# A helical minibinder on the sulfur carrier subunit of molybdopterin synthase

The surface covered by this binder combined exposed strands with the loops around them. It offered aromatic rings, methionines and a valine near the C-terminus, bordered by polar and charged side chains. It belonged to the sulfur carrier subunit of molybdopterin synthase from Gammaproteobacteria, and the binder was a helical protein of 88 residues. All structures here were modeled, so every effect on binding is a prediction, not a measurement.

Target sequence: MINIKVLFFANFRELLGCSSMSVELKANADIGDLCDAIKEKGENWSALFSNVQSNVKTDLQSKLMIAVNQEMTTLEYSLKNGDEVAFFPPVTGG

Starting binder sequence: PSEEEIAREIARLIVERHRELGLSVASPAGKRLLLELMGELYEEFTKRYGLRSEEKIRRALARGVREARRILREEQGISEEEEAAANQ

The predicted pose of the binder on its target:
Amino acid sequence: MINIKVLFFANFRELLGCSSMSVELKANADIGDLCDAIKEKGENWSALFSNVQSNVKTDLQSKLMIAVNQEMTTLEYSLKNGDEVAFFPPVTGG
Amino acid sequence: PSEEEIAREIARLIVERHRELGLSVASPAGKRLLLELMGELYEEFTKRYGLRSEEKIRRALARGVREARRILREEQGISEEEEAAANQ
Repeated sequence: MINIKVLFFANFRELLGCSSMSVELKANADIGDLCDAIKEKGENWSALFSNVQSNVKTDLQSKLMIAVNQEMTTLEYSLKNGDEVAFFPPVTGG
Repeated sequence: PSEEEIAREIARLIVERHRELGLSVASPAGKRLLLELMGELYEEFTKRYGLRSEEKIRRALARGVREARRILREEQGISEEEEAAANQ
């Protein structure tokens, strides 16, 4: 198991009611798996992440901006224990 | 503007904000400022150049952030290892 620190920026903080959380995932999980785990937290979470899927490489991926350890990345990034993942809402999604 | 031109402007803006606030790129506050700026600049430049340019803006932002971190490390006498370390 690995532990990921998740940060939320811009209006995500207000919509979710928190600025950070910790998520536990299986070893070799990618950011897509992290997003799936976050979506399970509840309806507000699922709605905000509805356009993100672990196995889909489409224009939907370009709407959500993601950074790991202050570097922009994609859904395919393989997470390591202690990684810090920041999520930023899409400009037009709101 | 080209991806490179946008990246250079992004880098300049990030470096300027860290200089203005006197924040180390390796400090918790400096790292958080970097992330806040990433979100703000992504939104600003995407609105400025339109959604059709979104992927170019993403690439430019990624390059600009890396360049800004490099410049700040050099100016502040901070190694890549020190920046990567979350604690001191």

In the starting model, binder helix 2 ran across target Phe9, Gln70, Phe88 and Val91, while helix 3 lay over target Met65 and Met72. Each round applied one or two swaps to the incumbent, the best design up to that point. Below, residues belong to the binder unless marked as the target's.

## The paired binding helices

Round 1 combined Leu35Phe/Arg66Glu and produced a large predicted loss. Leu35, on helix 2, had rested among target Phe9, Gln70 and Phe88, and Arg66, on helix 3, had only grazed target Glu71. The variant could not be placed on the target with confidence, leaving no new contacts to interpret. A rigid ring may have crowded the leucine's site, or the new glutamate may have been repelled by target Glu71, but the paired swaps could not be separated.

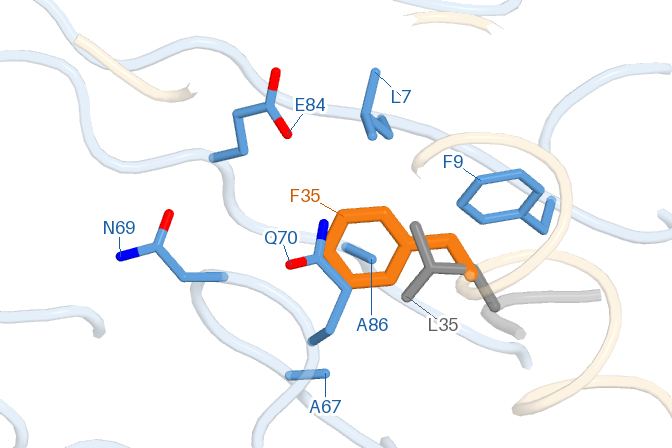
Leu35Phe near target Phe9, Gln70 and Ala86, with the old side chain in gray, the new one in orange and target residues in blue. Dashes in these pictures mark polar contacts in a single prediction; the discussion ignores those that don't recur across predictions.

In round 2, Lys31Asn on helix 2 gave a predicted loss. Both side chains lay against target Gln70, and the variant even added salt bridges from Glu55 to target Lys63 and from Arg69 to target Glu71. The contacts therefore did not explain the result. Asparagine is shorter than lysine and less comfortable in a helix, either of which may have mattered. The starting design remained the incumbent.

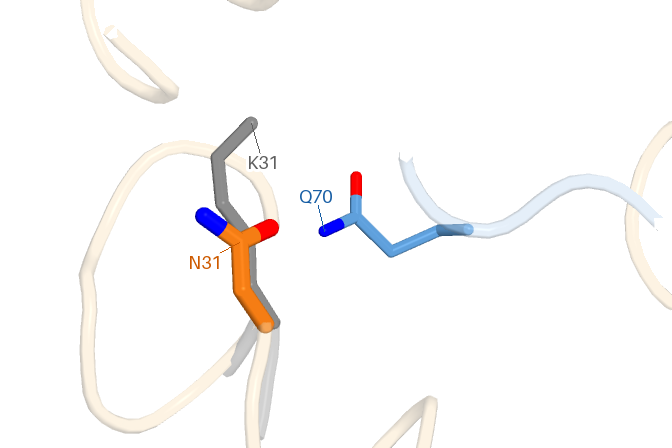
Lys31Asn beside target Gln70.

## The connecting loop and helix 3

Round 3 introduced Ser53Arg/Lys56Leu, for a predicted gain. Neither position, 53 in the loop before helix 3 or 56 within that helix, touched the target consistently before or after. Nearby, however, Leu51 came to rest against target Gln61, and Arg58 against target Lys63. The swaps may have settled the junction between loop and helix into a better shape, although neither could be credited alone. Both were carried forward.

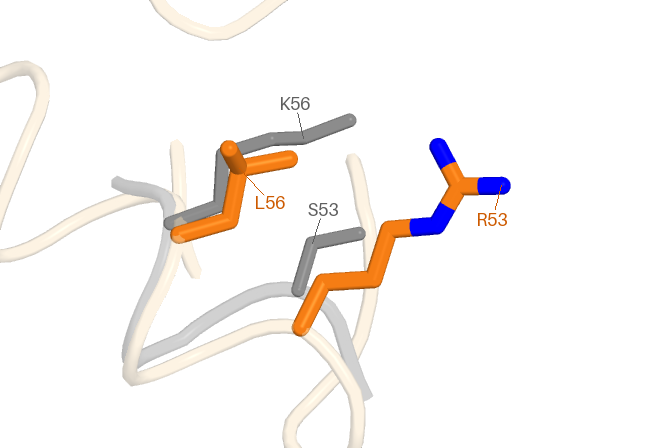
Ser53Arg/Lys56Leu, with no target residue close enough to be drawn.

A predicted loss followed Glu54Ala in round 4. From the start of helix 3, the incumbent's glutamate had leaned on target Ser62 and made hydrogen bonds to it and to the backbone of target Lys63. Alanine kept none of these, and Arg58 also parted from target Met65. A carboxylate with the reach to accept hydrogen bonds apparently helped fasten this end of the helix.

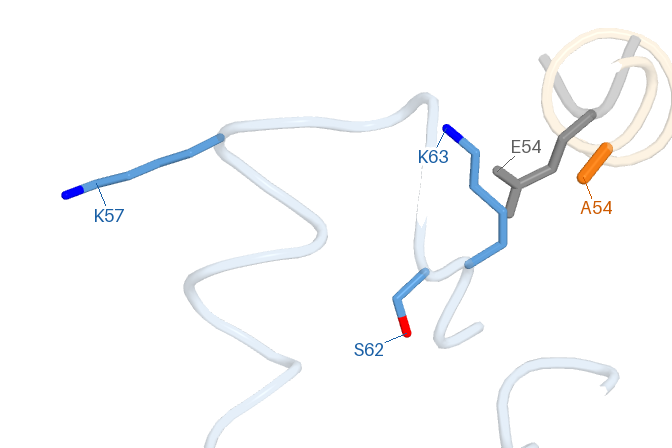
Glu54Ala near target Lys57, Ser62 and Lys63.

Arg66Met, in round 5, resulted in a predicted loss. The arginine's fleeting contact with target Glu71 gave way to a methionine with no lasting partner. Farther off, Leu51, Glu54 and Arg58 lost their close fit against target Gln61, Ser62 and Lys63, respectively. A positive charge near target Glu71 may have been useful even without a stable salt bridge, a reading compatible with the charge reversal in round 1.

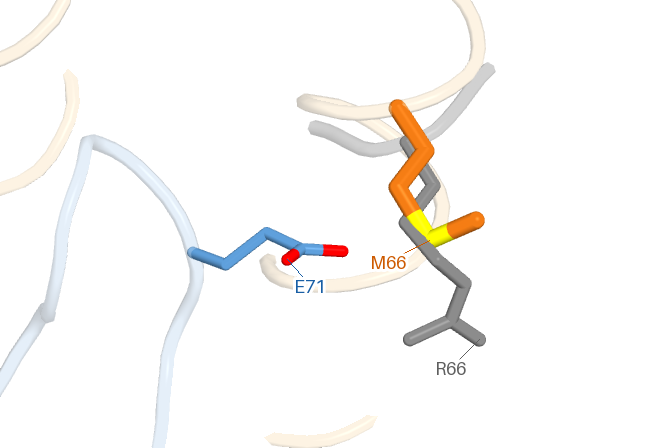
Arg66Met near target Glu71.

## Helix 2 opposite target Phe9

Round 6 tested Glu36Tyr, and the outcome was a predicted loss. Glu36 had played a double role, laying its side chain against target Phe9 while forming a salt bridge with target Arg13. Tyrosine gave up the bridge and only brushed the phenylalanine, so the added ring brought no useful aromatic pairing. Arg66 formed a bridge to target Glu71, but Leu51 and Glu54 loosened their hold on the target loop.

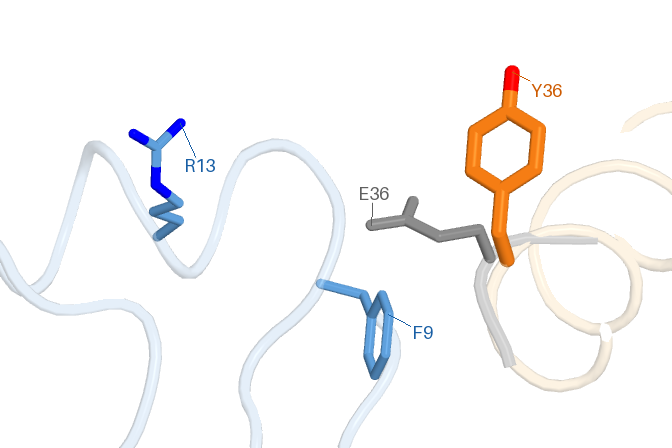
Glu36Tyr opposite target Phe9 and Arg13.

With Glu36Asp, round 7 returned a predicted loss. Aspartate retained the negative charge but, being one methylene shorter, made only marginal contact with target Phe9 and Arg13. The bridge from Arg66 to target Glu71 appeared again without compensating. Taken with the tyrosine result, this suggested that position 36 needed both the charge and the length of glutamate.

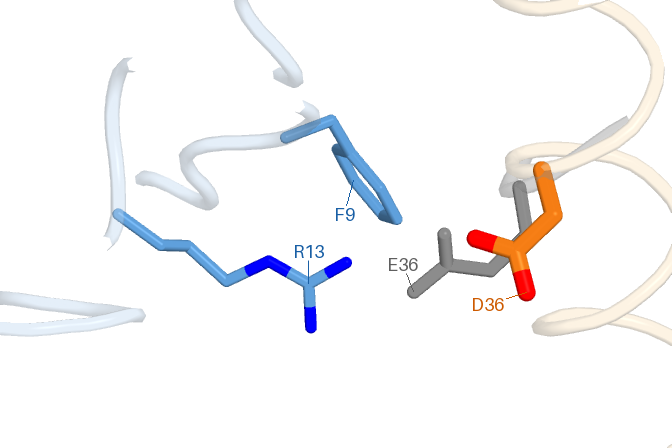
Glu36Asp opposite target Phe9 and Arg13.

The swap in round 8, Leu35Ile, caused a large predicted loss. Isoleucine kept the leucine's contacts with target Phe9, Gln70 and Phe88 but no longer reached target Ala86. Met38 shifted from target Met72 to target Gln70, and Leu51 and Glu54 drew away from target Gln61 and Ser62. Since these isomers are equal in size and similarly hydrophobic, shape was the likely cause. Isoleucine branches next to the backbone, which may have kept it from filling the site and altered how the helix sat.

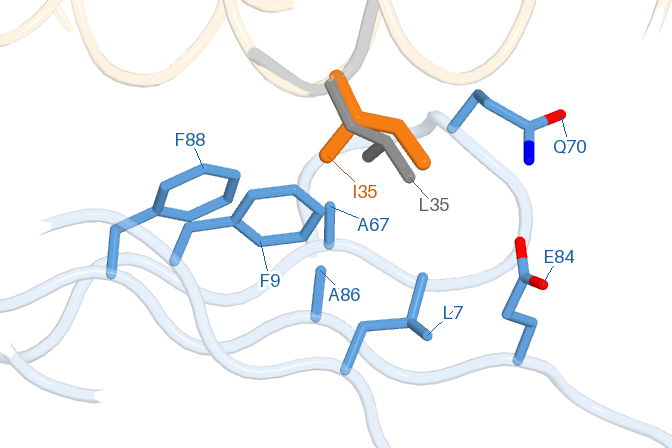
Leu35Ile among target Phe9, Gln70, Ala86 and Phe88.

## Helix 4 and the methionine patch

Round 9 made the swap Ala86Ser in the binder's helix 4 and yielded a predicted gain. Neither alanine nor serine had a persistent partner on the target. Elsewhere, Arg69 traded a hydrogen bond to the backbone of target Gln70 for a salt bridge with target Glu71, and Lys31 lost its hydrogen bond to target Gln70. Any benefit was presumably indirect, and these mixed changes did not establish its cause. The serine joined the incumbent.

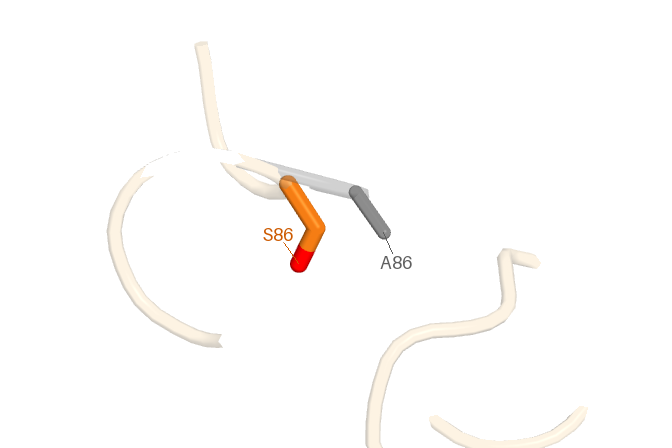
Ala86Ser in the binder, with no target residue within drawing range.

Tyr42His brought a predicted gain in round 10. On helix 2, both rings sat against target Met65 and Val91, and no contacts changed elsewhere. The smaller imidazole may have fitted more easily between those hydrophobic groups while still offering a flat face, but the contacts alone did not account for the difference. His42 was retained alongside Arg53, Leu56 and Ser86.

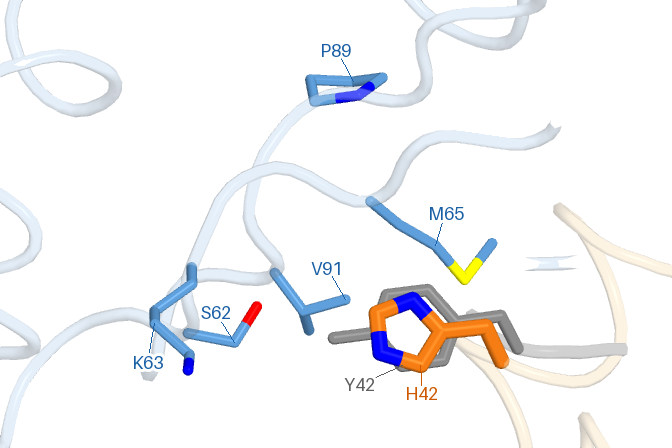
Tyr42His near target Met65, Pro89 and Val91.

For Leu61Tyr, in round 11, the result was a large predicted loss. This helix 3 position touched target Met65 and Met72 with either side chain. The clearest change was at Leu51, which left target Leu60, Gln61 and Ser62 and moved to target Val91. The longer, hydroxyl-bearing ring probably could not occupy the leucine's space without shifting the binder. Keeping the same local partners was thus no guarantee of keeping the wider fit.

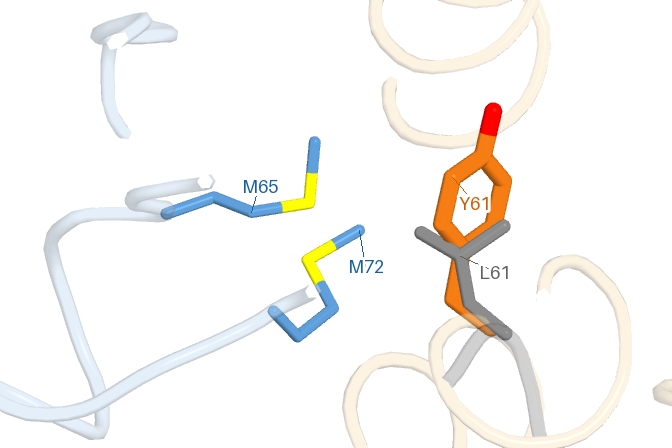
Leu61Tyr against target Met65 and Met72.

## The strand face and its rim

Round 12 paired Leu35Phe/Glu55Gln and incurred a large predicted loss. Phenylalanine kept the leucine's contacts with target Phe9, Gln70 and Ala86 and spread to target Leu7, Ala67, Asn69 and Glu84. On helix 3, glutamine gave up the salt bridge from Glu55 to target Lys63 and merely skimmed target Ser62. Arg58 gained hydrogen bonds to the target backbone, but Leu51 came away from target Leu60, Gln61 and Ser62. Crowding at position 35, the missing charge at 55, or both could have been responsible.

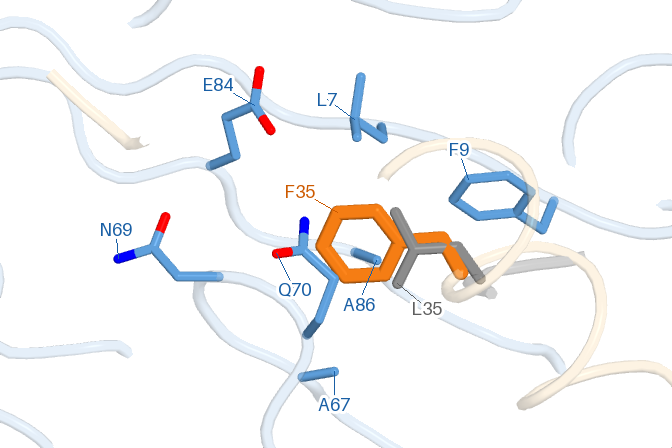
Leu35Phe near target Leu7, Phe9, Gln70 and Glu84.

In round 13, Arg32Trp on helix 2 led to a predicted loss. Arg32 had formed a salt bridge with target Glu84 in the starting model, but in the incumbent it lay along target Leu7 and Phe9. Tryptophan touched the same pair and found no new partner, while Arg69 exchanged its bridge to target Glu71 for a hydrogen bond to the backbone of target Gln70. Arginine may have suited this edge because it combines a flexible nonpolar stem with a positive tip near an acidic neighbor.

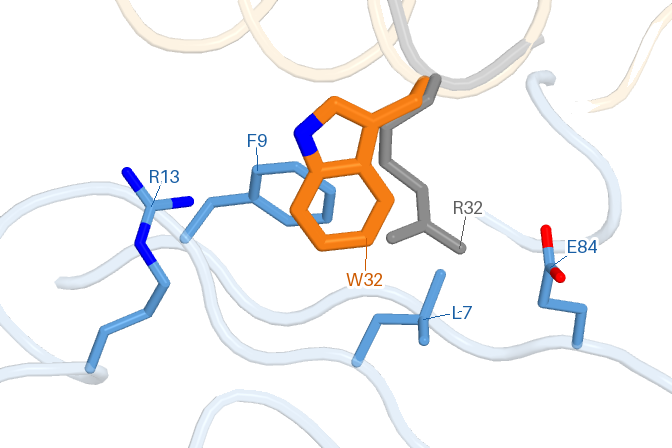
Arg32Trp near target Leu7, Phe9, Arg13 and Glu84.

Round 14 applied Leu51Gly, which registered as a predicted loss. From the binder's loop, leucine had nestled against target Asp59, Leu60, Gln61 and Ser62. Glycine, having no side chain, left that surface uncovered, and Lys47 and Glu54 also slipped from target Val91 and Ser62, respectively. Both the missing bulk and a more flexible backbone could have contributed. The result supported the idea that Leu51, displaced in several earlier variants, helped anchor the binder.

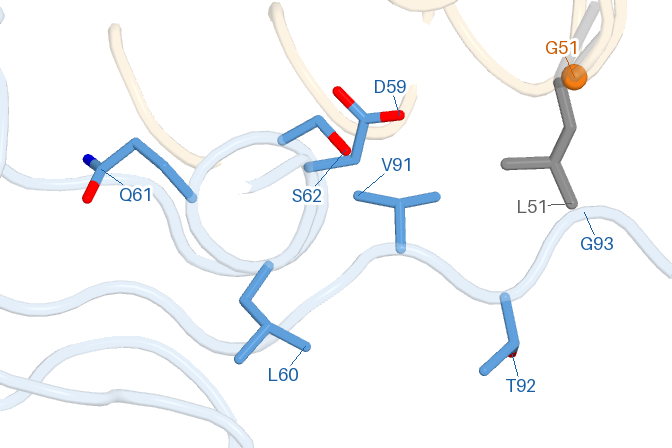
Leu51Gly beside target Asp59, Leu60, Gln61 and Ser62.

Arg69His, in round 15, left predicted binding essentially unchanged. On helix 3, histidine replaced the salt bridge to target Glu71 with close contact to target Gln70 and Glu71 and a hydrogen bond to the backbone of the former. Leu34 meanwhile lost touch with target Gln70. These exchanges appeared to balance, and the incumbent kept its arginine.

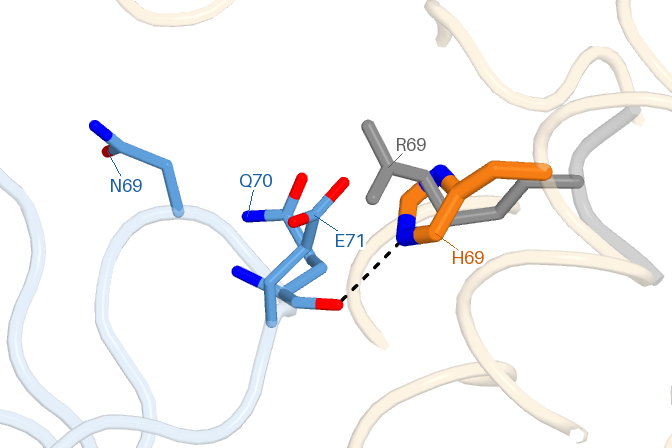
Arg69His near target Asn69, Gln70 and Glu71.

Round 16 examined Leu35Trp, with a large predicted loss. The indole extended beyond the leucine's partners to target Leu7, Ala67, Asn69, Glu84 and Phe88, and formed a hydrogen bond with target Glu84. Yet Lys31 separated from target Gln70, and Leu51 left target Leu60 and Gln61 for target Val91. The richer local contacts seemed to come at the expense of the binder's overall seating. Together with the isoleucine and phenylalanine variants, this pointed to a site closely matched to the shape of leucine.

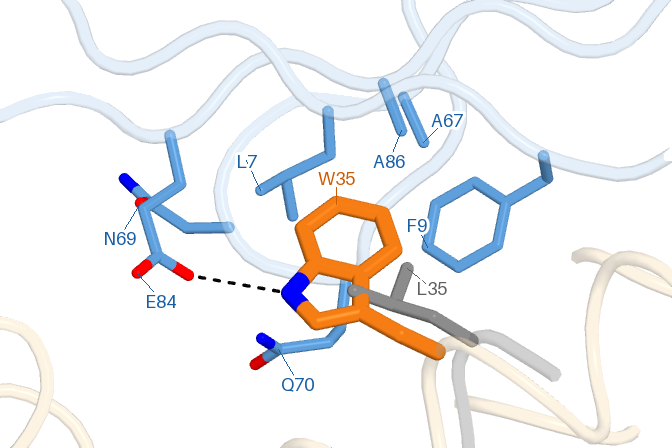
Leu35Trp among target Leu7, Phe9, Gln70 and Glu84.

## The complete interface

The best design was the incumbent established in round 10, carrying Tyr42His/Ser53Arg/Lys56Leu/Ala86Ser. It showed a large predicted gain over the starting binder, and its interface was modeled with confidence. Of the retained swaps, only Tyr42His involved a side chain in sustained contact with the target.

Final binder sequence: PSEEEIAREIARLIVERHRELGLSVASPAGKRLLLELMGELHEEFTKRYGLRREELIRRALARGVREARRILREEQGISEEEEAASNQ

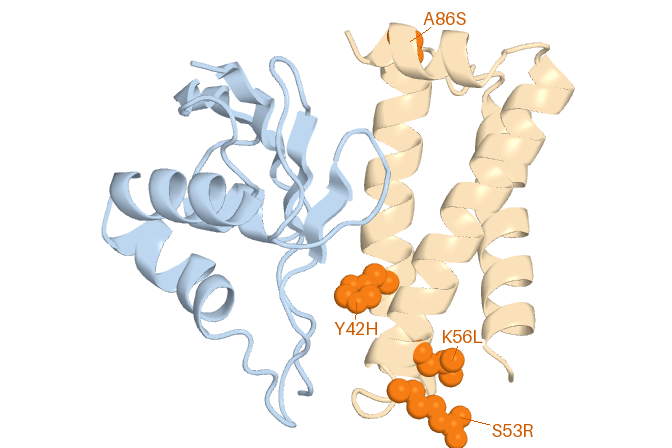
The final complex, with the target in pale blue, the binder in pale orange and side chains that differ from the start as orange spheres.

The predictions favored moderately sized side chains at the center of this surface: leucine at binder position 35 against target Phe9, Gln70 and Ala86, leucine at 61 over target Met65 and Met72, and histidine at 42 against target Met65 and Val91. A further leucine at 51 covered the target loop from Asp59 to Ser62. Around this core they favored long, charged residues, namely Glu36 reaching target Arg13, Glu54 beside target Lys57 and Ser62, Lys31 along target Gln70, Arg32 over target Leu7 and Phe9, and Arg66 near target Glu71. Position 69 accepted either arginine or histidine.

The models argued against bulky rings at 32, 35, 36 and 61, branching next to the backbone at 35, shorter side chains at 31, 36, 51 and 54, and removal of the positive charge at 66. Above all, they favored a shape that let the binder sit on the strand face and the neighboring loop at once, even over one that touched more of the target at a single position.